Design review of a minibinder against Thermomicrobium roseum RuvC

The binder covers a mostly helical patch of RuvC, the crossover junction endodeoxyribonuclease of Thermomicrobium roseum. Exposed methionine, leucine and valine side chains form the middle of this surface, with glutamates, arginines and loops around them. The binder has 81 residues and meets the patch with its first two helices and the loop between them.

Target sequence: MRVLGVDPGMALLGYGVVEGGEPLRALSFGVVSTPAHLPVERRLVVLHDELAQLLEHWQPDVVALEQLFFARNVTTALAVGQARGIVLLLCGQRTIPVVEYTPAQVKQAVGGYGRARKREMQEMVRLLLRLPVLPQPDDAADALALAVCYFQYSRAAQLERFT

Starting binder sequence: MDERKEALEEELDEEDVERIKWLIEKLKEGTFSKEIVLNAFKAFFELIMERKGFKSDDELIEWLGERNLEKAIEVFKKLNQ

Modelled complex:
Amino acid sequence: MRVLGVDPGMALLGYGVVEGGEPLRALSFGVVSTPAHLPVERRLVVLHDELAQLLEHWQPDVVALEQLFFARNVTTALAVGQARGIVLLLCGQRTIPVVEYTPAQVKQAVGGYGRARKREMQEMVRLLLRLPVLPQPDDAADALALAVCYFQYSRAAQLERFT
Amino acid sequence: MDERKEALEEELDEEDVERIKWLIEKLKEGTFSKEIVLNAFKAFFELIMERKGFKSDDELIEWLGERNLEKAIEVFKKLNQ
Repeated sequence: MRVLGVDPGMALLGYGVVEGGEPLRALSFGVVSTPAHLPVERRLVVLHDELAQLLEHWQPDVVALEQLFFARNVTTALAVGQARGIVLLLCGQRTIPVVEYTPAQVKQAVGGYGRARKREMQEMVRLLLRLPVLPQPDDAADALALAVCYFQYSRAAQLERFT
Repeated sequence: MDERKEALEEELDEEDVERIKWLIEKLKEGTFSKEIVLNAFKAFFELIMERKGFKSDDELIEWLGERNLEKAIEVFKKLNQ
């Protein structure tokens, strides 16, 4: 079972590929960046082409996204929405299931009900994935956390299927 | 060369001890669910065994005992039940 976590953004889109097992394994993580000087439609092409290559190379069974949560800045929400649209289009074309998690669901799955700070959640993800150092940048760490979140929630469903 | 290698191994051992202590703290705090903390212990014990070349559980238990990590030994034994 292989999950691609995606933290969408126009300037930087975080990704993390995690393979199931005991322990979980991070296969790849990083960011896709788009040049700020390009017009939006060209930046979307860059995102599309880079994500298509990631999907082709890693062949994930599921994509995990953070649910869009409108905050204070409409312009930022629009840019995130545009990047999310590319991810959803590519998954739809390839019949790859997409699961969405709220920030609260990610915190619960990785940080429990406790008020784990962002750095503590990153450290926990690092240990769960047997990584030698904290994943960088934060966008990649967030994407890895989404993939880990998938495995935390899906384990109960898998056990119910076989019981 | 041997001194440099020994110093690096000691530094890694000290980092491993600090990470184990951090996990023990998280097991008590409830900041993370117990299941997550135990999974992290399992992953980290396996990493230590691989890095040190341990072939048996007893080697890990001895290594932990030499570093006064009795709580970690209890967790390791419980994970293997």

All structures here are predicted, and every verdict on binding is computed from them, not measured.

In the starting model, the binder's Trp22, Leu23, Phe32, Ile36, Ala40 and Phe44 lie over the target's Val110, Met124, Leu127 and Leu128. Binder residues Lys26, Lys42 and Glu50 form salt bridges with target residues Glu120, Glu22 and Arg130, respectively. Each round makes substitutions in the best design so far and is compared with it.

Round 1. Leu23Arg, in the binder's first helix, is expected to reduce affinity sharply. The leucine rests against the target's Leu127, whereas the arginine variant cannot be placed reliably on the target. A long, charged side chain probably has no way to satisfy its charge on this nonpolar spot. The starting design is kept.

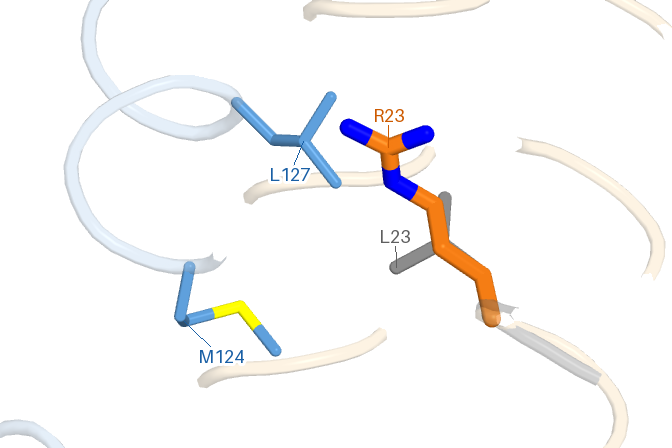
Leu23Arg laid onto the earlier design's pose near target Met124 and Leu127, with the old side chain gray, the new one orange and the target's residues blue. Here and below, any dashes link polar atoms that lie close in one sampled model; the discussion ignores those that don't recur across predictions.

Round 2. Together, Phe32Leu and Glu46Asp are expected to reduce affinity. From the binder's loop, Phe32 reaches the target's Val110, Gly111, Ala116, Glu120, Met121 and Met124, while Glu46 in the second helix only grazes target Glu22, Pro23 and Arg130. The variant has no dependable bound model. Losing the broad aromatic ring is the likelier cause, though the pair does not separate the two effects. Neither is retained.

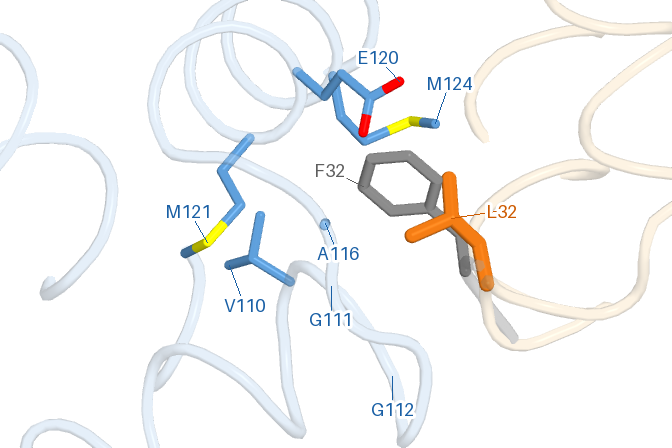
Phe32Leu overlaid on the earlier pose, among target Val110, Gly111, Ala116, Glu120, Met121 and Met124.

Round 3. With Glu35Ala, affinity is expected to stay about the same. This glutamate in the binder's second helix brushes the target's Arg155, and the alanine makes similarly faint contact with target Leu159. The position appears peripheral, and the starting design stays in place.

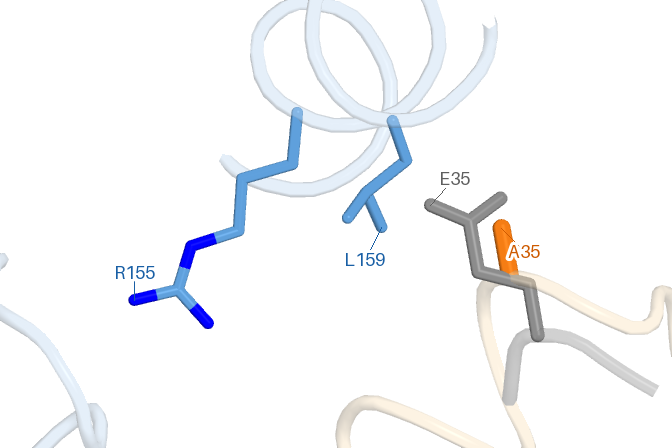
Glu35Ala beside target Arg155 and Leu159.

Round 4. Ile36Glu is expected to reduce affinity by a wide margin. The isoleucine, in the binder's second helix, sits on the target's Val110 and Met124, and with glutamate the docking becomes uncertain. Pressing a carboxylate against these side chains would strip away its water with little in return. The substitution is dropped.

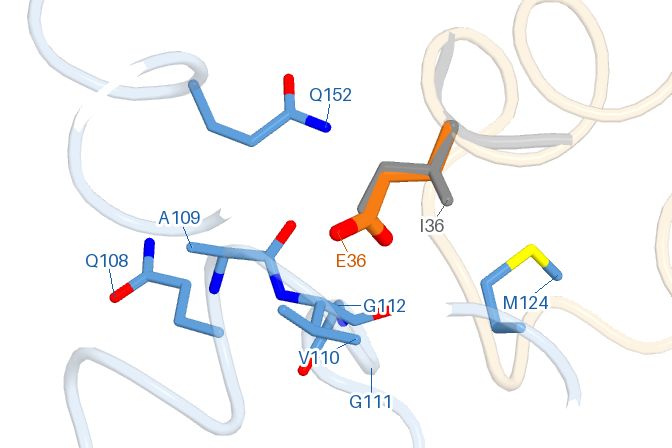
Ile36Glu superimposed on the earlier pose, near target Val110, Gly111 and Met124.

Round 5. Substituting Trp22Asn is expected to reduce affinity. The binder's tryptophan spreads across target Glu120, Glu123, Met124 and Leu127, and the asparagine variant gives no trustworthy complex. A small polar amide presumably cannot cover the nonpolar surface these side chains offer. Trp22 stays for the next round.

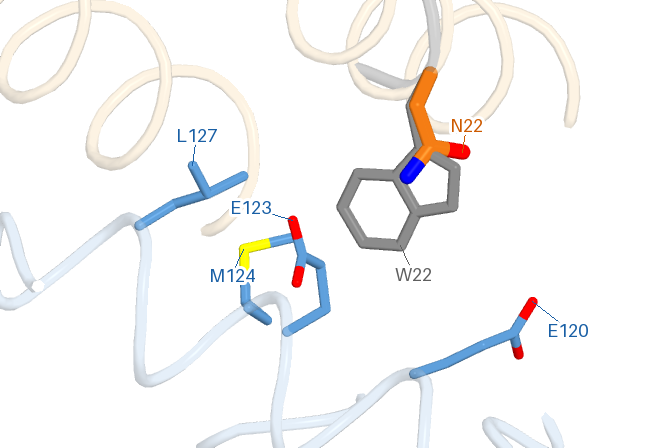
Trp22Asn laid onto the earlier pose, facing target Glu120, Glu123, Met124 and Leu127.

Round 6. The pairing of Ala43Gly and Glu46Asp is expected to reduce affinity. The binder's Ala43 touches target Pro23, and Glu46 skims the same area, but the variant's position on the target is unresolved. Glycine removes a packing methyl group and tends to loosen a helix. However, Asp46 also appears in round 2 and could contribute to both results. Both substitutions are discarded.

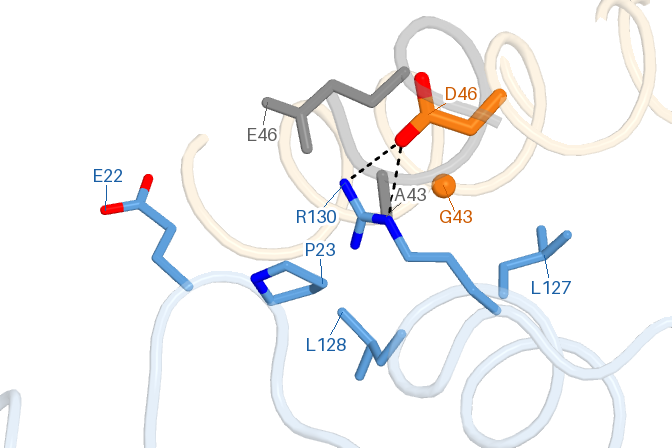
Ala43Gly and Glu46Asp near target Glu22, Pro23, Leu127, Leu128 and Arg130.

Round 7. Combining Ile36Glu with Leu47Tyr is expected to reduce affinity severely. The binder again gives up the isoleucine that covers target Val110 and Met124, along with a leucine that just reaches target Arg130, and no reliable complex emerges. Since Ile36Glu alone has a similar effect, this says little about tyrosine except that it offers no rescue. The starting design remains the best design so far.

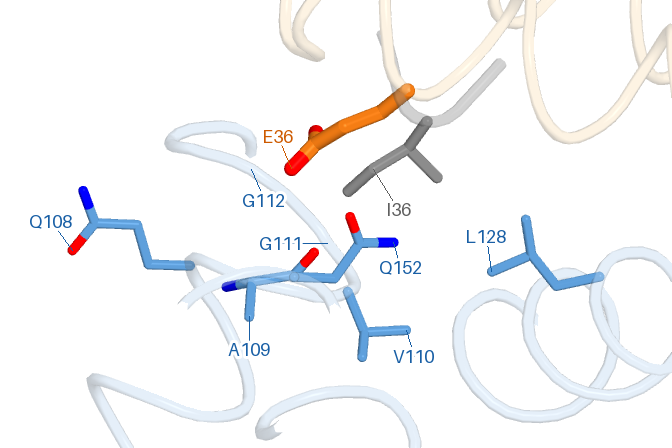
Ile36Glu overlaid on the earlier pose, near target Ala109, Val110, Gly111 and Leu128.

Round 8. Ser33Gln and Asn39Gln together are expected to enhance affinity. In the binder's loop, Ser33 hardly meets target Gly112, whereas Gln33 lies against it and forms a backbone-to-backbone hydrogen bond with target Gly111. In the second helix, Asn39 has only glancing contact with target Leu128, Gln152 and Arg155, while Gln39 packs against Leu128 and hydrogen-bonds to Gln152. Glutamine's extra methylene plausibly supplies the reach at position 39. Either substitution could account for the gain, and both are carried forward.

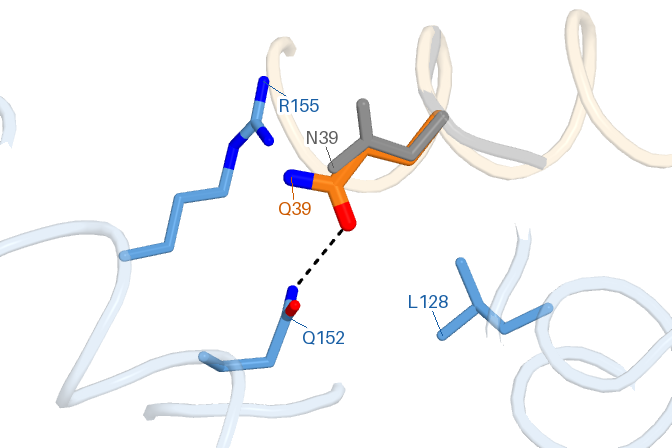
Asn39Gln with target Leu128, Gln152 and Arg155.

Round 9. For Leu23Glu with Glu46Val, the pair is expected to reduce affinity greatly. The binder loses the leucine that meets target Leu127 and the glutamate at the rim near target Arg130, and its placement becomes unreliable. Read with round 1, this suggests that position 23 accepts neither sign of charge, although the valine's share is unknown. The round 8 design is kept.

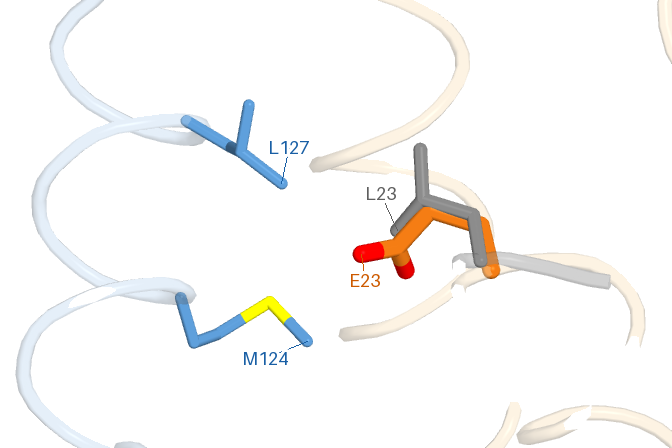
Leu23Glu superimposed on the earlier pose, beside target Met124 and Leu127.

Round 10. Lys26Arg together with Ala43Pro is expected to reduce affinity steeply. Beforehand, the binder's Lys26 pairs with target Glu120, and Ala43 nestles against target Pro23 and Arg130. Afterward there is no credible bound arrangement. Arginine preserves the charge, so suspicion falls mainly on proline, which lacks the backbone NH needed within a helix. Neither is tested alone, and neither is kept.

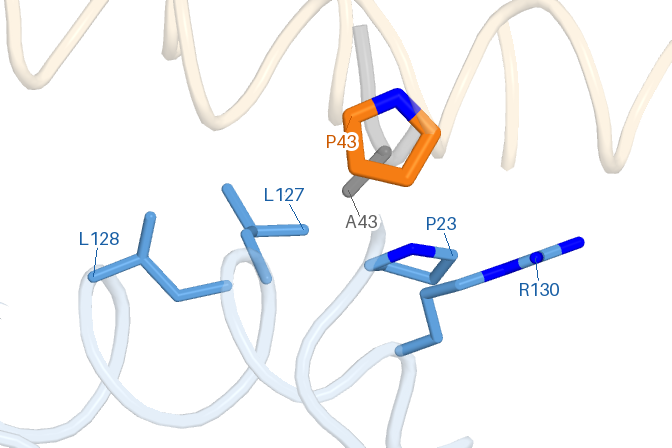
Ala43Pro near target Pro23, Leu127, Leu128 and Arg130.

Round 11. On its own, Glu46Ser is expected to enhance affinity. The glutamate lightly touches target Glu22, Pro23 and Arg130, and the serine keeps only a faint contact with Arg130. The added packing is elsewhere: binder Arg19 on target Leu127, Ala40 on Leu128, and Leu47 on Arg130. Removing a long acidic side chain near the target's Glu22 may let the binder settle more closely. This becomes the best design so far.

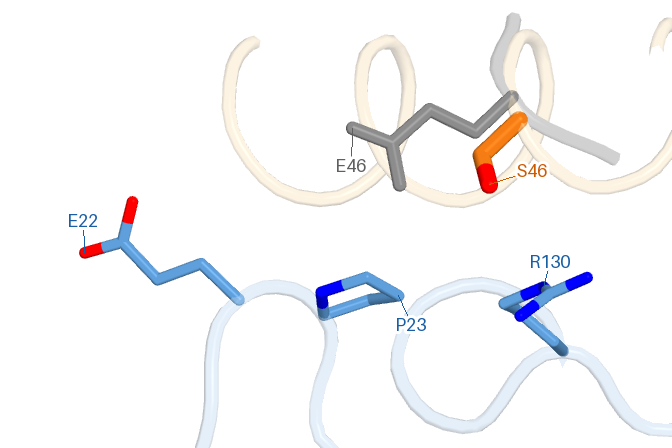
Glu46Ser beside target Glu22, Pro23 and Arg130.

Round 12. Ala40Gly and Glu50Asp are jointly expected to reduce affinity by a large amount. The binder's Ala40 rests on target Leu128 and its Glu50 forms a salt bridge with target Arg130, while the variant cannot be docked with confidence. Glycine may leave a gap and weaken the helix, and the shorter aspartate may fall short of the arginine. Their effects cannot be separated, and both are set aside.

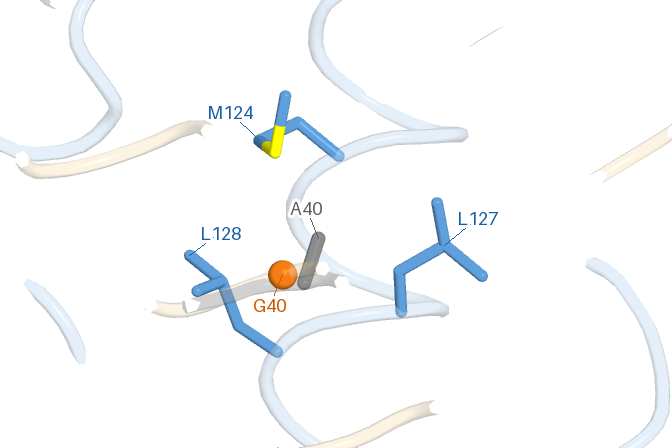
Ala40Gly near target Met124, Leu127 and Leu128.

Round 13. Introducing Phe32Ile and Phe44Arg is expected to reduce affinity drastically. The binder loses one ring from the site around target Val110, Met121 and Met124 and another from target Leu127, leaving no convincing complex. Isoleucine, like leucine in round 2, may fill the first site poorly, and arginine brings charge to a nonpolar contact. Either could dominate, and both phenylalanines stay.

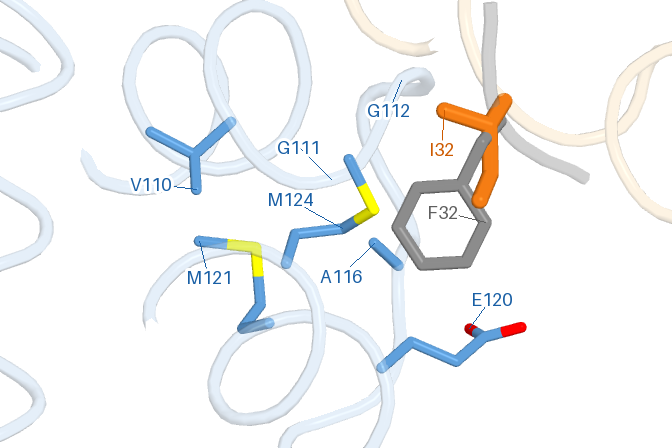
Phe32Ile laid onto the earlier pose, among target Val110, Gly111, Ala116, Glu120, Met121 and Met124.

Round 14. Made together, Arg19Asp and Trp22Phe are expected to enhance affinity. The binder's Arg19 forms a salt bridge with target Glu123 but sits near the like-charged Arg126. Asp19 reverses this, pairing with Arg126 and lying near Glu123, and it still touches target Leu127. Phe22 keeps the tryptophan's contacts with target Glu120, Glu123 and Leu127 but loses Met124. Binder Leu23 and Lys26 now pack against that methionine, and Lys26 also packs against Glu120. The smaller ring may let its neighbors close in while preserving coverage that asparagine could not, but the new charge pairing could matter as much. Both are carried forward.

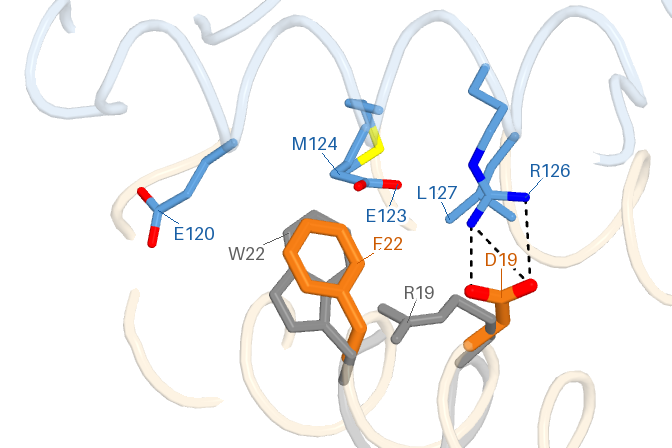
Trp22Phe and Arg19Asp with target Glu120, Glu123, Met124, Arg126 and Leu127.

Round 15. Glu18Lys combined with Arg67Gln is expected to enhance affinity. These positions, in the binder's first and third helices, make no persistent contact with the target before or after substitution, so the contacts do not explain the gain. Both are kept.

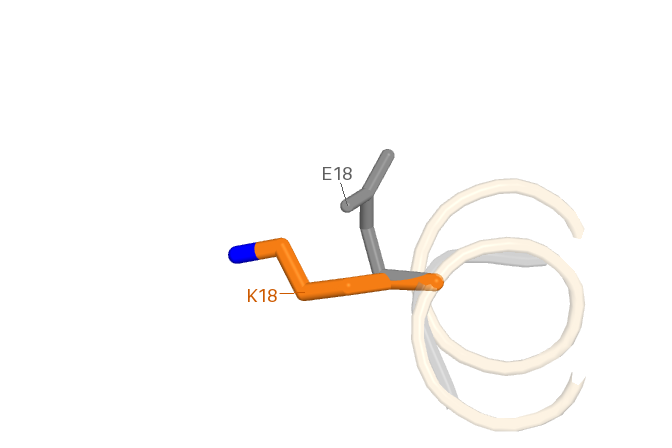
Glu18Lys, with no target residue close enough to be drawn.

The round 15 design is the best overall. It carries Glu18Lys, Arg19Asp, Trp22Phe, Ser33Gln, Asn39Gln, Glu46Ser and Arg67Gln. Its interface is modelled with confidence, and its predicted affinity is far above that of the starting design.

Final binder sequence: MDERKEALEEELDEEDVKDIKFLIEKLKEGTFQKEIVLQAFKAFFSLIMERKGFKSDDELIEWLGEQNLEKAIEVFKKLNQ

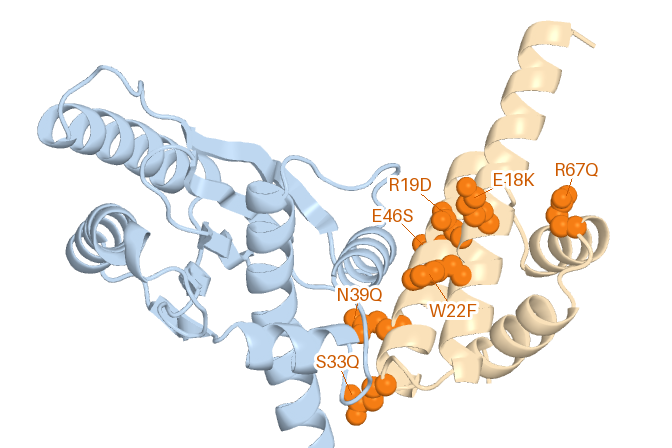
The whole final complex, with the target pale blue, the binder pale orange and the side chains that differ from the start shown as orange spheres.

For this target, the predictions favor a nonpolar center covering its Val110, Met124, Leu127 and Leu128. On the binder, that means an aromatic ring at position 22 and hydrophobic side chains such as leucine at 23 and isoleucine at 36. They also favor keeping Phe32, Phe44, Ala40 and Ala43, although these are only changed alongside other substitutions.

Around that center, the predictions favor glutamines at binder positions 33 and 39, near target Gly111 and Gln152, and a small neutral serine at 46. The best model pairs binder Asp19, Lys26, Lys42 and Glu50 with target Arg126, Glu120, Glu22 and Arg130, respectively, while binder position 35 tolerates alanine. The clearest things to avoid are charge at binder positions 23 and 36 and a small polar residue at 22. On evidence from paired substitutions only, the predictions also disfavor replacing either phenylalanine at 32 or 44, or putting glycine or proline into the contact face of the second helix.